# An antibody against a bacterial ubiquitin-like domain-containing protein

The target sequence: MDNPNKPHRSLKVIVIYPPAANPFQDEIVSREETVGALKKRVLVAFGLTEGPQPDGSTTTYTLHHGKDELTDPSQSLGAIAGDKPVLQLKLAQQVTQGDGR

The starting Fv, with heavy chain (HC) and light chain (LC) each numbered sequentially: VH: DVQLQESGPSLVKPSQTLSLTCSVTGDSISSNYWSWIRKFPGNRLEYMGYVSNRGSTDYNPSLKSRISITRDTSKNQYYLDLNSVTTEDTATYYCANDFLQYWGQGTLVTVSA VL: DIVLTQSPATLSVTPGNSVSLSCRASQSVDFALHWYQQKSHESPRLLIKATDYRVSGIPSRFSGSGSGTDFTLSINSVETEDFGMYFCQQSNSLPFTFGGGTKLEIK

Predicted structure:
């Protein structure tokens, strides 16, 4: 974090997915990393995929900071963390039916 | 199935270094974060710190000048060293995984002259 | 450090009755509040993580609720094996901290 060879922009990120015994953690994340990029890495780490299911439903995942869903995939993690050196998020599964049929 | 087991001396003299080993089975210690926690007489629990999957550490500030957490990935073990102990360091010491879901059985360490 | 205050310190209950255990944080811990049971001579056992997620293998009579600074562990129809110590723990900020515990004992 105070590495003289890096910009002083490193962020520790923790993503809790309650069904998993261990959270996602990365101690050295660029503050410029976007919510969308983080989500992709997190889903891979948990072995999770989004998309249609055989029963006609669709599974997606959302990241949350506190009570707030992070809906803008282009938003930087640094903007969310502010001055804090650690950003803790929650990953939640969302199951939606197709068109309601 | 992840299992953790503490080992080390049960009695340490004041001013010495308390040294404990945690042996981990069912997971590679290089894949995760690993913690030390202690429970004092009177049921007070204190988080001591962790060693990360990259070997970096973060310590409770109350212990930072005295604590060292290290690991040996070839033995699948990680260690606690607590320097300059006093009788106030008498506690049951636990190793645990990252967010404290899997715990070792605990080992009582008494600091006494 | 975030201080977690548990109340009551001791809770006496007749088996079959329901109880609620309180944990209050000195500042918001968001959702990152976890509940443990510890019986004599045993290691802590994680019951509820992230406010309300019951860990696999934990009986459905245990449930968690709350947010921010106020959290509750509920035990519906207490059974004799439920007596012991209960701790809350926060993982929102380092260092992680624990509450002082609530002793659940037979009335």

Every structure and outcome here comes from computation, and none from measurement.

## The HC and LC edges

We begin with HC Y33L and LC D30E. HC Tyr33 rests against target Gln25 and Glu27, while LC Asp30 hydrogen-bonds to the backbone of target Gly66. What happens to predicted binding is that it drops sharply. No reliable complex emerges, and we cannot separate the two mutations.

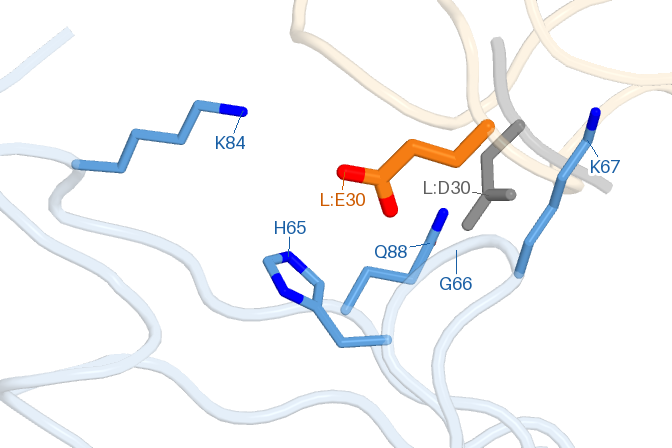
LC D30E near target Gly66 and Gln88, with the old side chain gray, the new one orange and target residues blue. Dashes in these pictures mark polar contacts in a single prediction; only those that persist from model to model count as bonds in the text.

Now take LC Y53M, replacing a ring that lies against target Pro18 and Pro19. The predicted outcome is a large loss of affinity. The model cannot place this variant with confidence. Prolines stack well on aromatic faces, and flexible methionine probably makes a poor substitute.

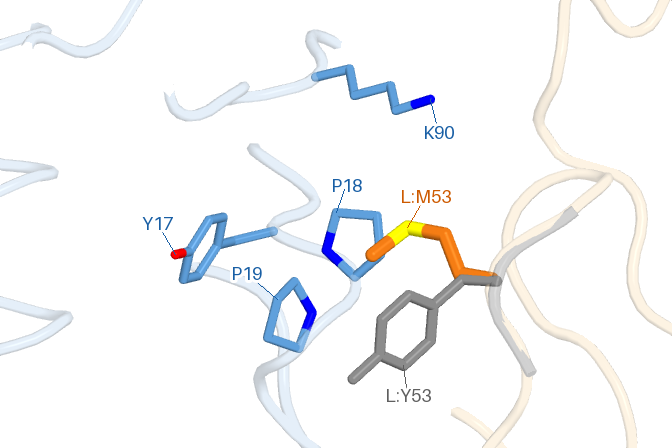
LC Y53M, overlaid on the earlier pose, near target Pro18 and Pro19.

Next come HC Y33R and LC D30S, changing the ring on target Gln25 and Glu27 and the partner of target Gly66. Computationally, this variant binds far worse than the running best, still our starting design. Its placement is uncertain, so we have no evidence that arginine pairs with the nearby glutamate.

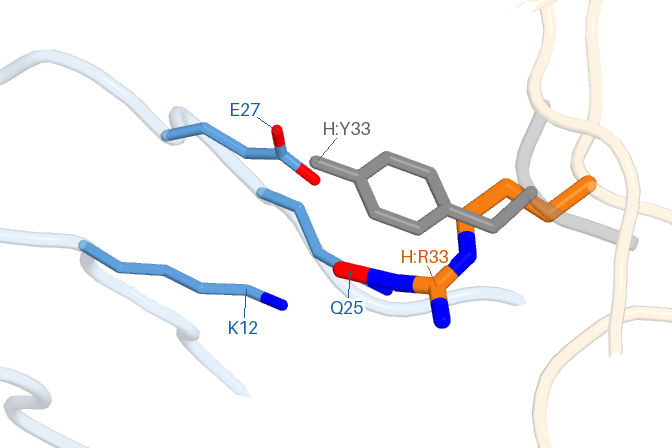
HC Y33R near target Lys12, Gln25 and Glu27.

Consider HC S52N and S56E with LC D30E. HC Ser52 grazes target Glu27, HC Ser56 hydrogen-bonds to it, and LC Asp30 bonds to target Gly66. Predicted binding stays about level, and we keep the starting design. Both hydrogen bonds disappear, so neither seems essential. With LC D30E tolerated here, suspicion for the earlier loss shifts to HC Y33L.

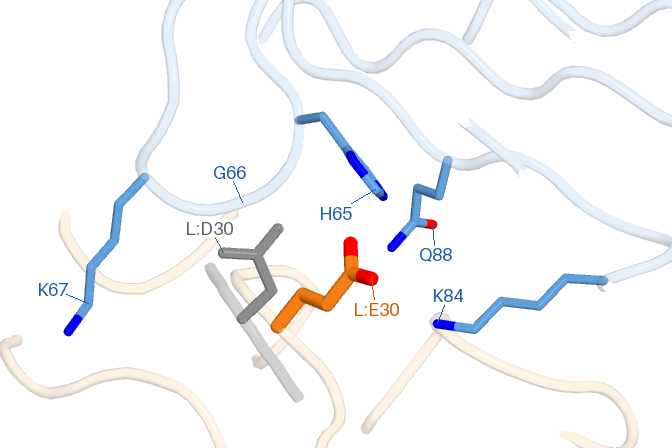
LC D30E near target His65, Gly66, Lys84 and Gln88.

## The HC third loop and the proline patch

Here is HC D98S alone. The aspartate touches target Pro23 and hydrogen-bonds to target Gln25. We get a predicted gain of affinity, making this the running best. Serine bonds to both target Asn22 and Gln25. A small, neutral hydroxyl may suit these amides while costing less to strip of water than a carboxylate.

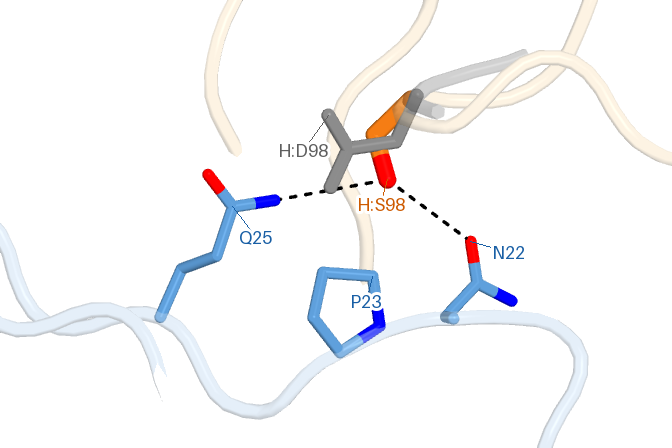
HC D98S near target Asn22, Pro23 and Gln25.

On that background we try LC D30E, Y53F and F96Y. LC Asp30 now only brushes target Gly66, LC Tyr53 covers the two prolines, and LC Phe96 has no lasting contact. In the model, this variant compares unfavorably with the running best. LC Phe53 still covers the prolines, but HC Ser98 loses its bond to target Gln25 and HC Phe99 shifts off target Ile14. Which mutation is responsible is unclear.

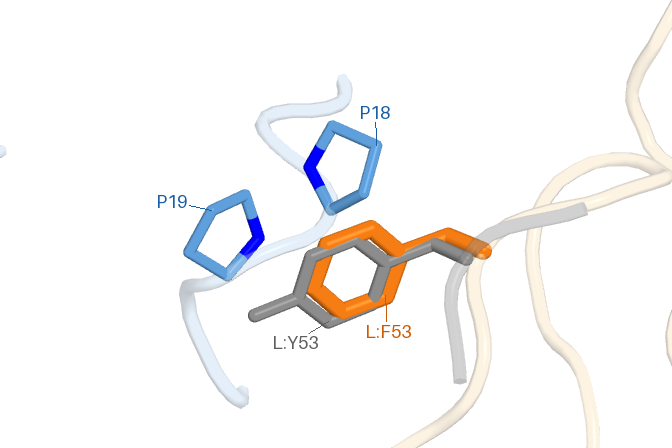
LC Y53F near target Pro18 and Pro19.

## The first loops of HC and LC

Now HC N32Q and Y33F, with LC S93G. HC Asn32 touches target Asn22, HC Tyr33 lies on target Gln25 and Glu27 and now bonds to the latter, and LC Ser93 makes no steady contact. Predicted binding goes up, and we carry all three forward. HC Gln32 and Phe33 keep the packing, while target Glu27 gains a bond from HC Ser52 and loses one from HC Tyr50. The ring at HC 33 seems to matter more than its hydroxyl, though no single mutation earns the credit.

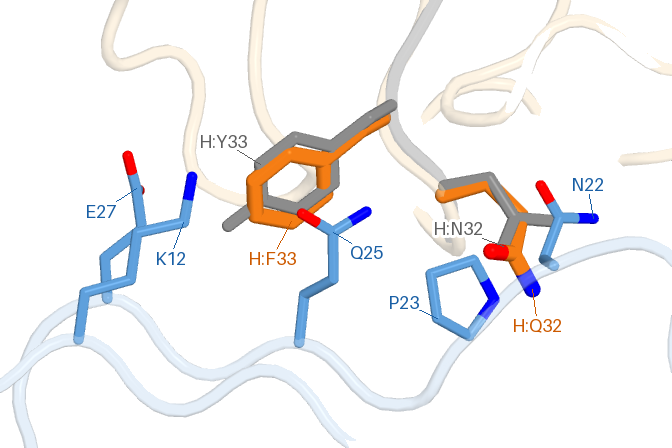
HC Y33F and N32Q near target Asn22, Gln25 and Glu27.

Take HC S98L and Q101M with LC F31M. HC Ser98 bonds to target Asn22 and Gln25, HC Gln101 touches target Ala21, and LC Phe31 meets target Ile16 and Lys90. The prediction is a large loss of affinity, with no dependable binding arrangement. Losing the serine's bonds or the aromatic ring could each explain it.

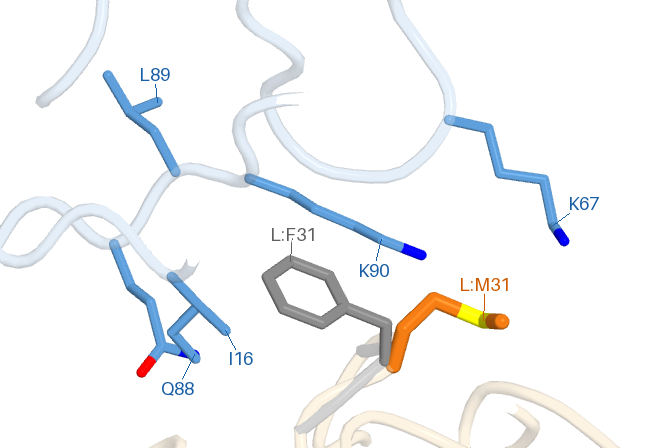
LC F31M, overlaid on the earlier pose, near target Ile16 and Lys90.

Next are LC A32V and V55L. LC Ala32 scarcely reaches target Gln88, and LC Val55 has no stable contact. Computationally, this variant binds better and becomes the running best. LC Val32 now meets target Ile16, plausibly filling a hydrophobic gap. LC Leu55 makes no lasting contact, though it could help indirectly.

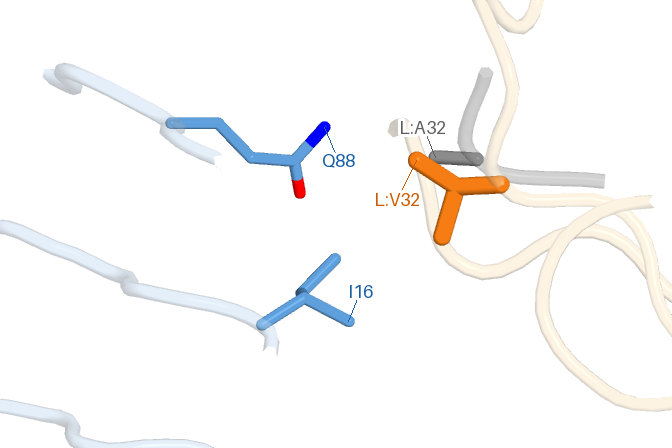
LC A32V near target Ile16 and Gln88.

## Around target Ala21 and Asn22

Consider HC N97I and LC N92L. HC Asn97 hydrogen-bonds to target Asn22 and the backbone of target Ala21, and LC Asn92 bonds to target Gln88. Predicted binding falls steeply. Both replacements still touch the target, but hydrocarbon side chains cannot form those bonds, probably leaving polar groups unsatisfied.

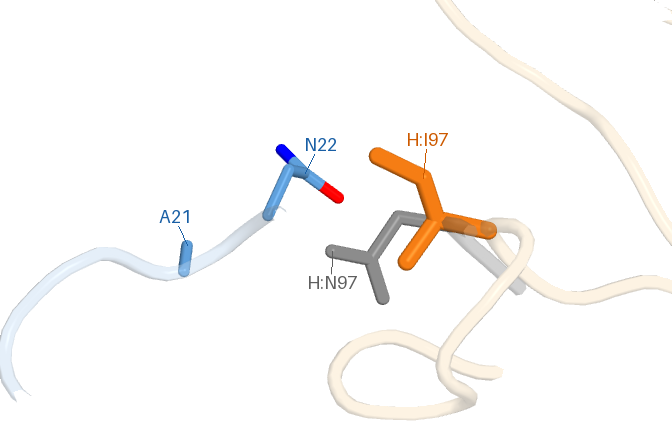
HC N97I near target Ala21 and Asn22.

Now HC Q101W and LC K49F. HC Gln101 touches target Ala21, while LC Lys49, a framework residue, bonds to the backbone of target Pro18 and Ala20. The predicted outcome is a large loss of affinity. No trustworthy complex forms. Phenylalanine cannot donate to backbone carbonyls, and tryptophan may crowd the loop.

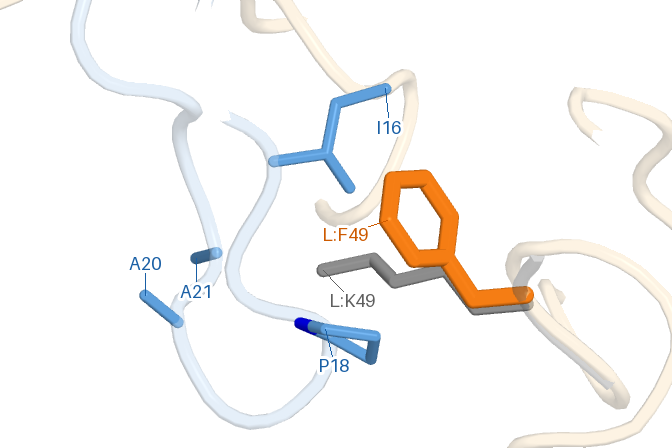
LC K49F, overlaid on the earlier pose, near target Pro18 and Ala20.

We turn to HC F33Y and N97R with LC Y53E. The original residues contact target Gln25 and Glu27, Ala21 and Asn22, and Pro18 and Pro19, respectively. In the model, this variant binds far worse than the running best and finds no convincing position. Tyrosine at HC 33 was accommodated before, so the two new charges are likelier causes.

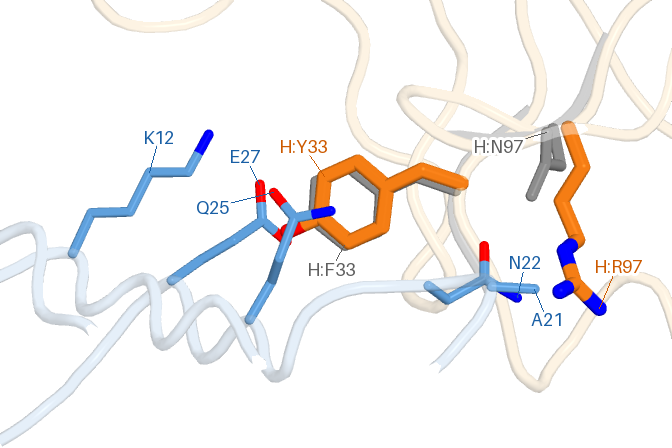
HC F33Y and N97R, overlaid on the earlier pose, near target Asn22, Gln25 and Glu27.

## The HC face from target Asn22 to Glu27

Here is HC N53Y, at a residue that just skims target Glu27. Predicted binding stays put, so the running best stands. The tyrosine leans on that glutamate and bonds to its backbone, and HC Arg54 gains a salt bridge to it. The contacts don't explain why nothing improves.

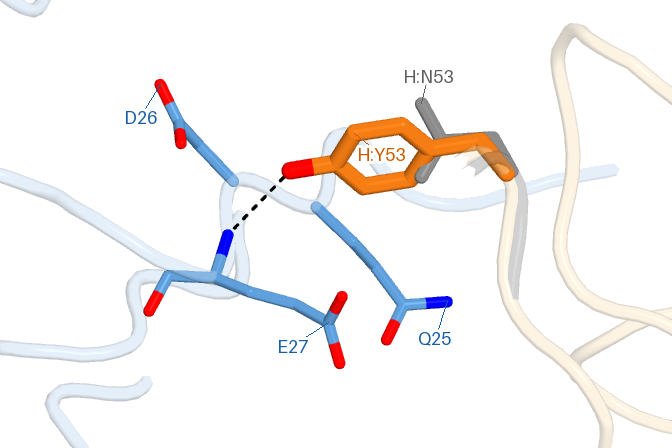
HC N53Y near target Gln25, Asp26 and Glu27.

Next, HC Q32Y, S52G and F99L. HC Gln32 touches target Asn22, HC Ser52 bonds to target Glu27, and HC Phe99 rests on target Ile16 and Pro23. We see a large predicted loss of affinity. HC Tyr32 and Leu99 keep those neighbors, but glycine drops the bond. HC Ser98 also lets go of target Gln25, and LC Val32 of target Ile16, suggesting a wider disturbance of the fit.

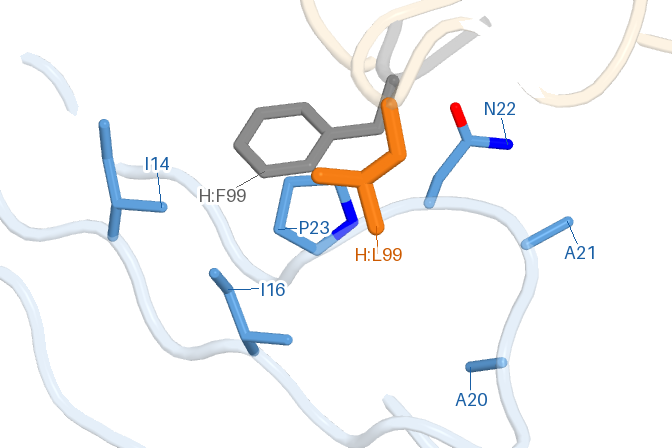
HC F99L near target Ile16, Asn22 and Pro23.

Now HC Q32N, F33Y and S98D restore the starting residues. At present HC Gln32 touches target Asn22, HC Phe33 covers target Gln25 and Glu27, and HC Ser98 bonds to that glutamine. Computationally, this variant compares unfavorably with the running best. HC Tyr33 bonds to target Glu27 as HC Ser52 releases it, and HC Asp98 returns to target Pro23. The result supports the earlier HC mutations as a group.

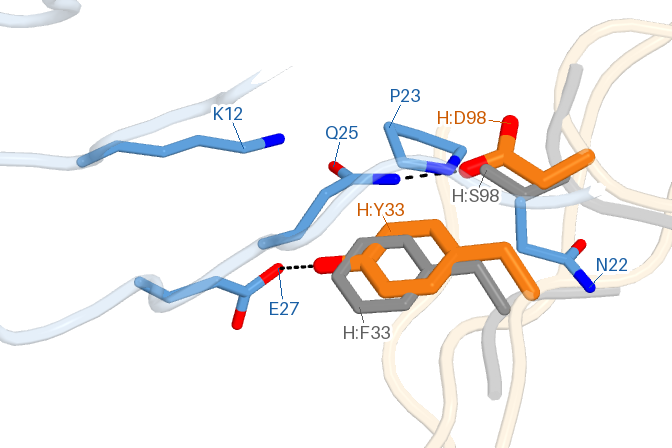
HC F33Y and S98D near target Pro23, Gln25 and Glu27.

## What the target asks of a binder

Our overall best carries HC N32Q, Y33F and D98S with LC A32V, V55L and S93G. It is predicted to bind far better than the start, through a confidently modelled interface.

Its sequence: VH: DVQLQESGPSLVKPSQTLSLTCSVTGDSISSQFWSWIRKFPGNRLEYMGYVSNRGSTDYNPSLKSRISITRDTSKNQYYLDLNSVTTEDTATYYCANSFLQYWGQGTLVTVSA VL: DIVLTQSPATLSVTPGNSVSLSCRASQSVDFVLHWYQQKSHESPRLLIKATDYRLSGIPSRFSGSGSGTDFTLSINSVETEDFGMYFCQQSNGLPFTFGGGTKLEIK

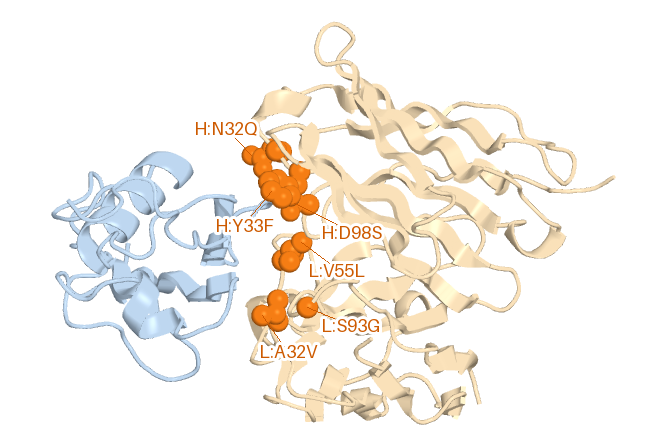
The final complex, with the target pale blue, the binder pale orange and mutated side chains as orange spheres.

The predictions favor aromatic rings at LC 53, over target Pro18 and Pro19, and at HC 33, over target Gln25 and Glu27. Target Ile16 appears to want hydrophobic company from HC Phe99, LC Phe31 and LC Val32.

Around that packing, they favor keeping the polar partners: HC Ser98 for target Gln25, HC Asn97 for target Ala21 and Asn22, LC Lys49 for the target loop's backbone, and LC Asn92 for target Gln88. HC Tyr50 and Arg54, never varied, pair with target Lys12 and Asp26.

The clearest evidence, from single mutations, supports serine over aspartate at HC 98 and tyrosine over methionine at LC 53. More tentatively, the predictions advise against removing the other interface rings, swapping hydrogen-bonding side chains for hydrophobic ones, or assuming that extra contacts mean tighter binding.